Student: The target is large ribosomal subunit protein uL18: MNKSKIKKQRIERRRKRIRAKASGTSSIPRLSVYRSNKYIYAQLIDDSLKNTIVSMSSAKVKGKTFVERSRETGKQLAKAAEAKKINKIVFDRGGFKYAGRVKALAEGAREGGLEF

The starting design is a 79-residue minibinder: DEEEGFSEEERELARMLRRVAGPYAGPAVRLYKEAVRAGIDVEDAFDIMMQFLIQRRINPERARRIFREFRRRVRRAAQ

Modelled complex:
């Protein structure tokens, strides 16, 4: 069996098992997280409208470490959310462990004023 | 409108995805578009879109095949 095919199938099964339990609304959107080797990326999603309200990536954020940039990304996301009159969100770690960069993003978002 | 502000390429991707993703095609392409605008490279932007589609029970093999064809069309148009 092709090892590349097996690995892809395992990733897809993991993603299927990790279905979003949280659903966002216009007033309390869902903070959806994506992490790769290069980036952490966050969106505030209104699931009722199937629309992204704001987004922020670490791609253009400065910092000495990825953890520091992740925290700053969270702060900037929170500032963007405040500009849209959003104070409360539902956190969705998207199948990623709540640790490291993901935790730092969440901490930054709280430091920036988001409640969750 | 779901496709407000889409480029012609993004509208084509949404059109190609609609048979597989139905009403989620537009939203999926918007996630891709916003990720690219935020500085995420094409491969990771596609993976963000795939995460959304898989959570909505869309067949990942069919969606991946569509994206490969889309990329071929984009590369061909750039020559």
């Amino acid at each position: 069996m092709n090892k590349s095919k097996i690995k892809k199938q395992r990733i897809e099964r993991r993603r299927k098992r990790i279905r979003a339990k949280a659903s966002g609304t216009s007033s309390i959107p869902r903070l959806s997280v994506y992490r790769s080797n290069k980036y952490i990326y966050a969106q505030l999603i209104d699931d009722s409208l199937k629309n992204t309200i704001v987004s922020m990536s670490s791609a253009k954020v400065k910092g000495k470490t990825f953890v520091e940039r992740s925290r700053e990304t969270g702060k900037q996301l929170a500032k963007a959310a405040e500009a849209k009159k959003i104070n409360k969100i539902v956190f969705d770690r998207g199948g990623f462990k709540y640790a490291g960069r993901v935790k730092a993003l969440a901490e930054g978002a709280r430091e920036g004023g988001l409640e969750f | 409108d779901e496709e407000e502000g889409f480029s012609e390429e993004e509208r084509e991707l949404a059109r190609m995805l609609r048979r597989v993703a139905g009403p989620y095609a537009g939203p999926a392409v918007r996630l891709y578009k916003e990720a690219v605008r935020a500085g995420i490279d094409v491969e990771d932007a596609f993976d963000i879109m795939m995460q959304f589609l898989i959570q909505r029970r869309i067949n990942p093999e069919r969606a991946r095949r569509i994206f490969r064809e889309f990329r071929r069309r984009v590369r061909r148009a750039a020559q």

How does it sit on the target?

Tutor: Every structure and effect on binding described here comes from computational prediction, not laboratory measurement. The binder uses helix 2, helix 3 and the loop between them. Its A35, A38, I40, D44, D47 and I48 gather around the target's Y34, Y39 and Y41, while its Y24 and P27 rest against target K50.

Student: The first trial is A38L. In helix 2, A38 touches target Y41 and makes a backbone hydrogen bond to S57. Does leucine make a weaker binder?

Tutor: No, predicted binding is about the same, so the starting design remains the template, the best design so far. L38 keeps the backbone bond and trades target Y41 for S55 and M56, perhaps an even exchange.

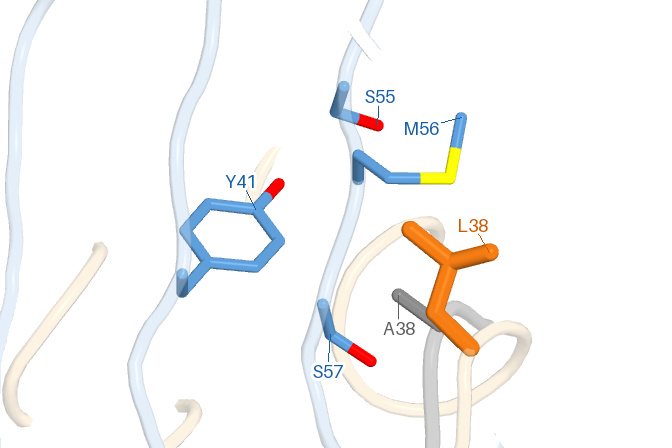
A38L, with the old side chain gray, the new one orange, and target Y41, S55, M56 and S57 blue. Here and below, any dashes link polar atoms that lie close in one sampled model; some don't hold up in repeat predictions, and the text doesn't count them.

Student: D44 in helix 3 hydrogen-bonds to target Y34 and S36 and lies against Y34 and Y39. Does D44T tighten or loosen the modelled complex?

Tutor: It loosens it greatly, and no reliable pose emerges. Threonine is uncharged and branches near the backbone, so it probably cannot reproduce the carboxylate's hydrogen bonds.

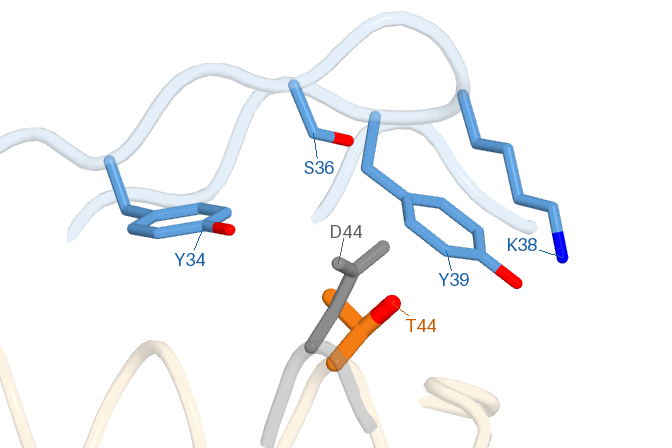
D44T with target Y34, S36, K38 and Y39.

Student: L31 in helix 2 only grazes target Y41, Q43 and T52. Which way does L31N shift affinity?

Tutor: Upward; predicted affinity rises, and this becomes the template. N31 hydrogen-bonds to target Q43, and binder Q55 gains a bond to target D92. An amide seems to suit this polar spot better than a loosely placed leucine.

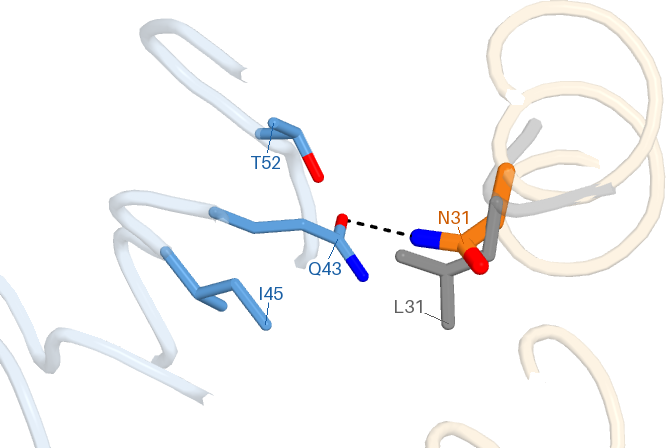
L31N with target Q43, I45 and T52.

Student: Y24 in helix 2 leans on target K50. Does Y24D leave the target bound more firmly than the template does?

Tutor: Yes, more firmly in the prediction, so Y24D joins L31N in the template. D24 still lies against that lysine and adds a salt bridge to it. Charge pairing is the likely reason, though binder Q55 and R56 also change partners.

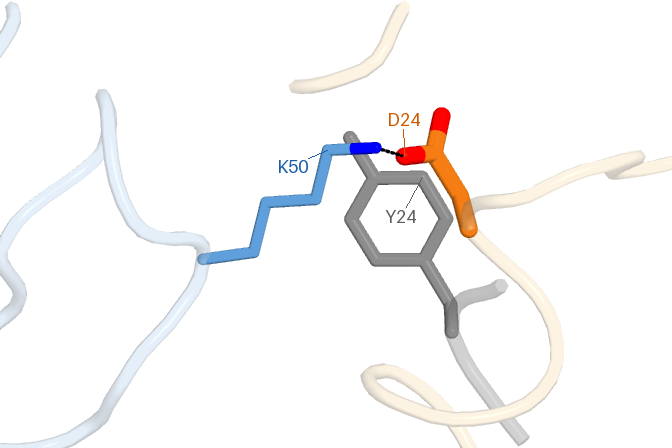
Y24D beside target K50.

Student: D41 in the loop forms a salt bridge with target K38, touches Y39 and makes a backbone hydrogen bond to it. Does D41Q weaken binding?

Tutor: No, computed binding is essentially unchanged, and the template stays. Q41 hydrogen-bonds to target K38 and touches both K38 and Y39, which may make up for the salt bridge.

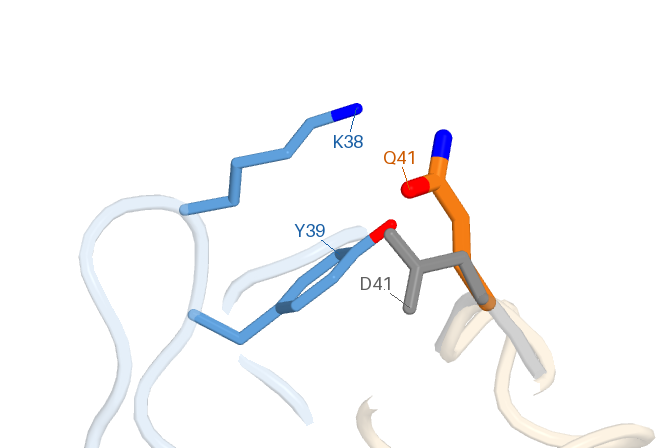
D41Q with target K38 and Y39.

Student: F52 in helix 3 just brushes target K50. Does F52R tighten or loosen the complex?

Tutor: It loosens the modelled complex. R52 reaches target I45 and hydrogen-bonds to T52 and the K50 backbone, but binder D41 and Q55 lose some existing contacts. Those losses, or the cost of replacing a hydrophobic ring with a charge, may outweigh the new bonds.

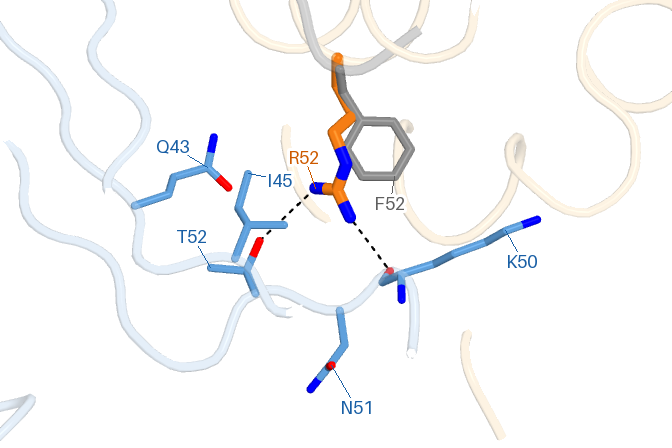
F52R with target Q43, I45, K50, N51 and T52.

Student: D47 in helix 3 sits against target Y34 and hydrogen-bonds to it. In which direction does D47L move affinity?

Tutor: Downward; affinity is expected to drop. Leucine still touches that tyrosine but cannot hydrogen-bond to it. The lost bond probably matters, even though binder Q51 gains one to target S32.

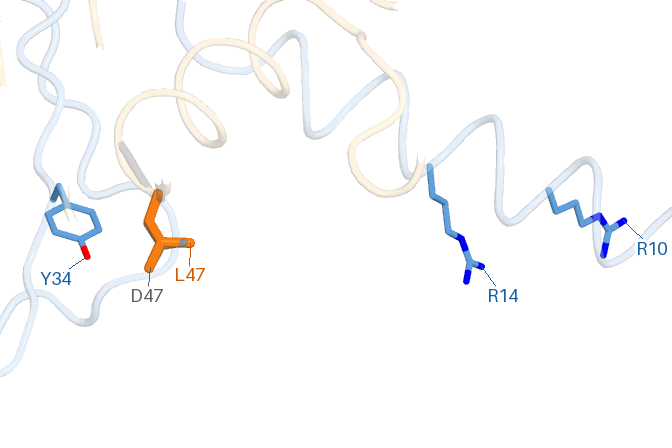
D47L with target R10, R14 and Y34.

Student: Q55 in helix 3 now hydrogen-bonds to the backbone of target A22 and rests on R30. Is the target held more firmly with Q55W?

Tutor: No, about as firmly in the model, so Q55 stays. Tryptophan contacts the target's A22, R30 and D47 and hydrogen-bonds to that aspartate. Its broader contact may only offset the lost bond.

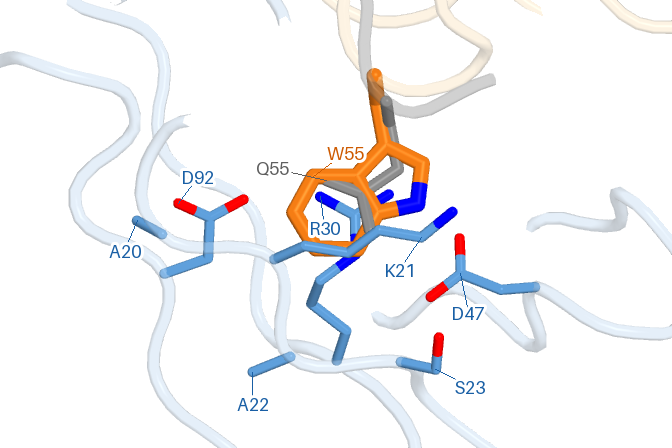
Q55W among target residues including A22, R30, D47 and D92.

Student: In the current template, A38 has just its backbone bond to target S57. Does A38Q make the binder weaker?

Tutor: Yes, it is predicted to be weaker. Q38 keeps that bond, touches target Y41 and hydrogen-bonds to target S55, which binder E34 also reaches. These added contacts do not explain the decline.

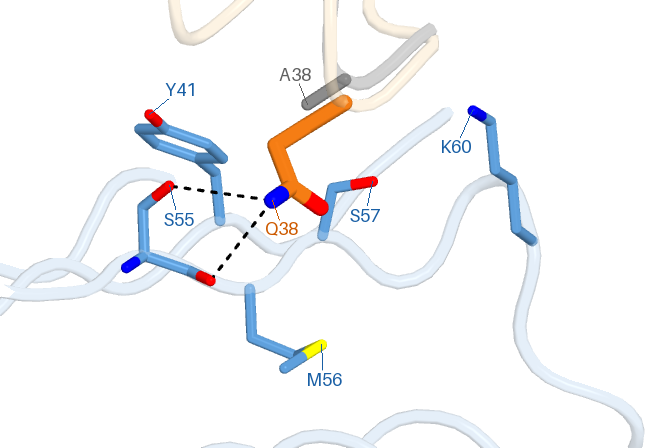
A38Q with target Y41, S55, M56, S57 and K60.

Student: The binder's loop residue I40 nestles against target Y39, Y41 and S57. Is the modelled complex tighter or looser with I40W?

Tutor: Far looser, and the binder can no longer be placed with confidence. Tryptophan is hydrophobic too, but probably too bulky for the space isoleucine fills.

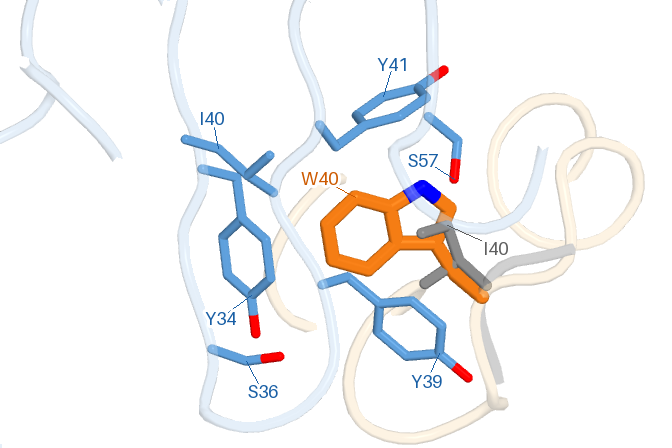
Binder I40W laid onto the earlier design's pose, with target Y34, S36, Y39, Y41 and S57.

Student: P23, in a binder loop, hardly reaches target K50. Which way does P23S shift affinity?

Tutor: Neither way; predicted affinity is about level, and proline stays. S23 hydrogen-bonds to that lysine, but perhaps gains little over bonding to water.

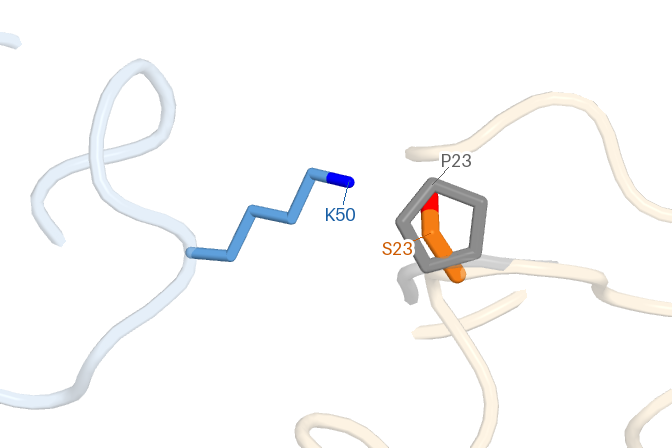
P23S beside target K50.

Student: Back at A38, with its backbone bond to target S57, does A38V give a firmer hold than the template?

Tutor: No, the computed hold is much the same, so alanine stays. Valine keeps the bond and touches target Y41, while binder E34 bonds to target S55. As with leucine, extra nonpolar bulk seems tolerated without being useful.

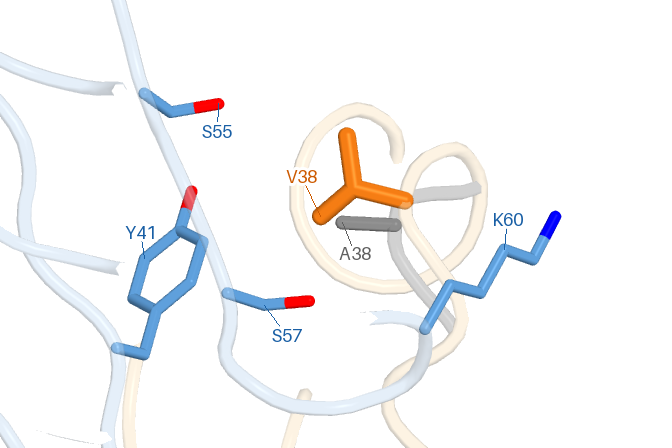
A38V with target Y41, S55, S57 and K60.

Student: E34 in helix 2 makes only glancing contact with target Y41 and T52. Does E34L weaken binding?

Tutor: No, predicted binding hardly moves, and the substitution is not kept. L34 settles against target T52, apparently too modest a contact to matter.

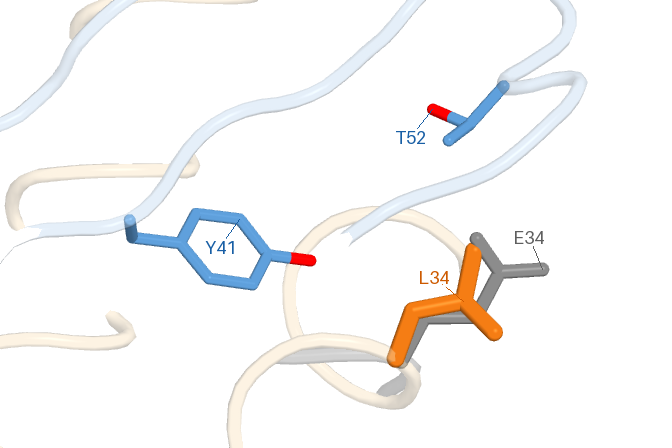
E34L with target Y41 and T52.

Student: D41G removes the side chain from the loop residue that pairs with target K38 and touches Y39. Does the complex tighten or loosen?

Tutor: Neither; the modelled complex is about as tight, and the template keeps D41. Glycine retains only the backbone bond to target Y39. Together with D41Q, this suggests the salt bridge is dispensable.

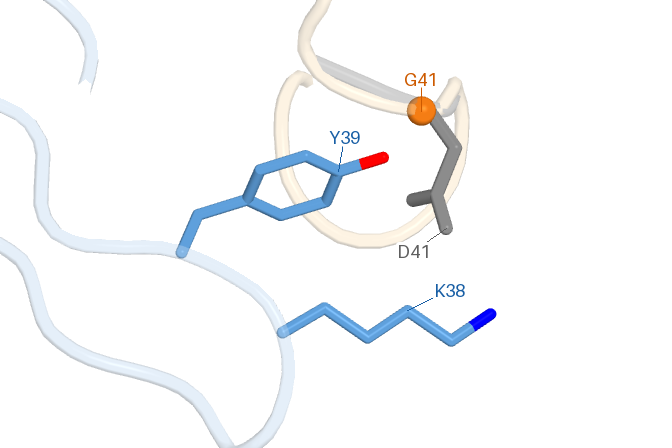
D41G with target K38 and Y39.

Student: I40R replaces the isoleucine lying against target Y39, Y41 and S57. Where does affinity go?

Tutor: Sharply downward in the prediction. The binder takes a different pose, in which R40 has no lasting contact with the target. A long, charged side chain probably fits poorly where a compact hydrophobic one sits.

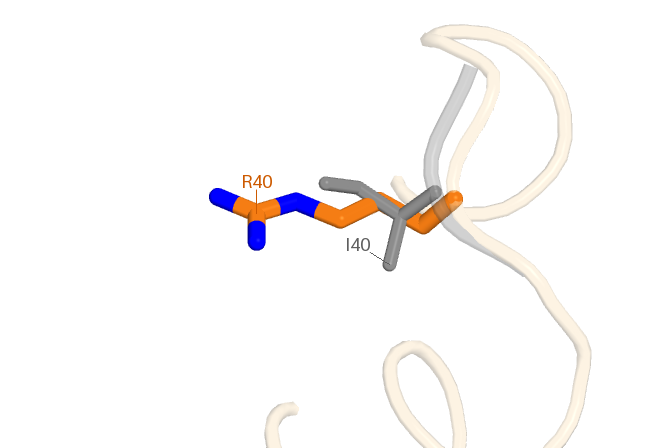
I40R, with the old binder laid onto the new pose and no target residue near enough to draw.

Student: Q55L replaces the glutamine that bonds to the target's A22 backbone and touches R30. Is the target bound more firmly?

Tutor: No, less firmly in the model. L55 lies against target R19, S23 and D47, and binder Q51 gains contacts. Glutamine and tryptophan can both donate a side-chain hydrogen bond here, whereas leucine cannot, which may be the difference.

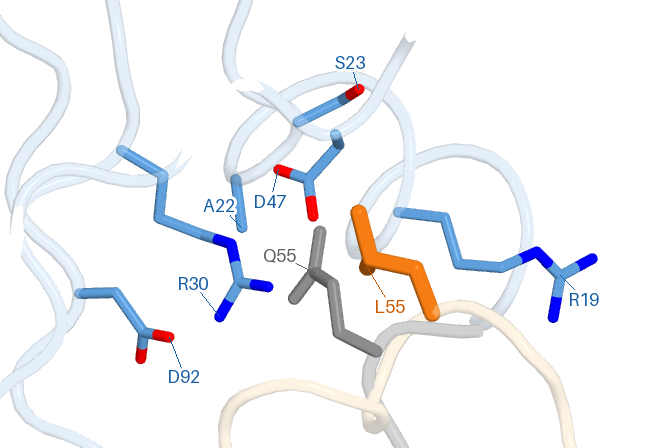
Q55L with target R19, A22, S23, R30, D47 and D92.

Student: I54 in helix 3 touches target R15 and K16 in the starting design but has no consistent partner in the template. Does I54M make a weaker binder?

Tutor: Yes, predicted binding is weaker. Methionine finds no steady partner either, and binder R56 loses its hydrogen bond to the backbone of target D47, so the effect may be indirect.

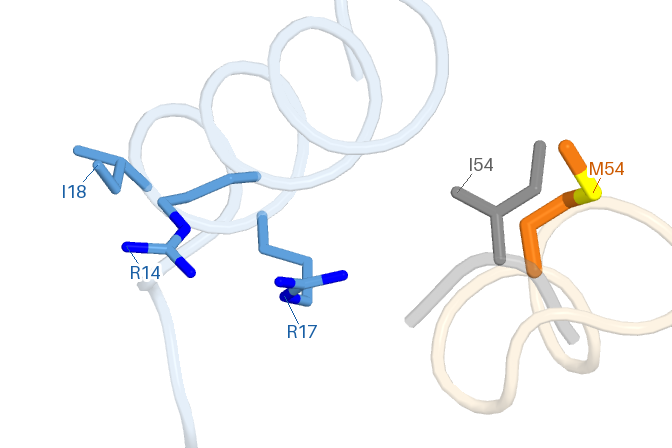
I54M with target R14, R17 and I18.

Student: Which design comes out best overall?

Tutor: The one carrying L31N and Y24D: DEEEGFSEEERELARMLRRVAGPDAGPAVRNYKEAVRAGIDVEDAFDIMMQFLIQRRINPERARRIFREFRRRVRRAAQ

It is predicted to bind far better than the starting design, and its interface is modelled with confidence. Its D24 pairs with target K50, and its N31 hydrogen-bonds to target Q43 and T52.

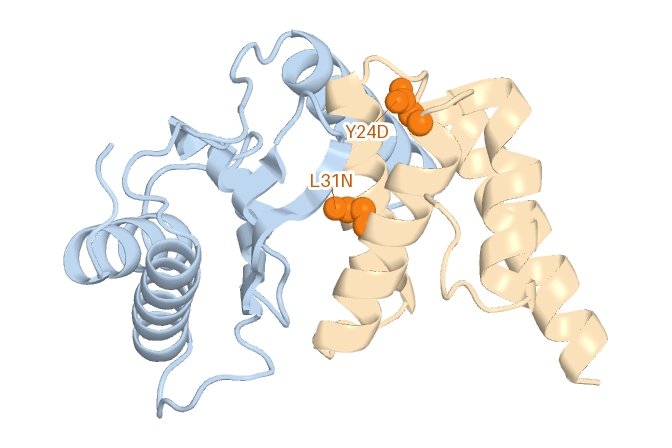
The final complex, with the target pale blue, the binder pale orange, and the Y24D and L31N side chains as orange spheres.

Student: So what does this target want from a binder?

Tutor: The predictions favor a compact hydrophobic side chain at binder position 40, against target Y39 and Y41, and aspartates at 44 and 47 that hydrogen-bond to target Y34. Binder A35 and I48 also meet this tyrosine patch, though neither is varied. The gains come from matching nearby polar groups, with an acid at 24 for target K50 and a small amide at 31 for target Q43 and T52. Binder position 55 appears to prefer a hydrogen-bond donor, 38 accepts alanine, valine or leucine, and 41 manages without a side chain.

The predictions most strongly disfavor a bulky or positively charged residue at 40 and threonine at 44. They also count against leucine at 47 or 55, glutamine at 38, arginine at 52 and methionine at 54. Added contacts alone do not ensure better predicted binding, so the favored course is to preserve the fit around the tyrosines and complement the polar residues beside them.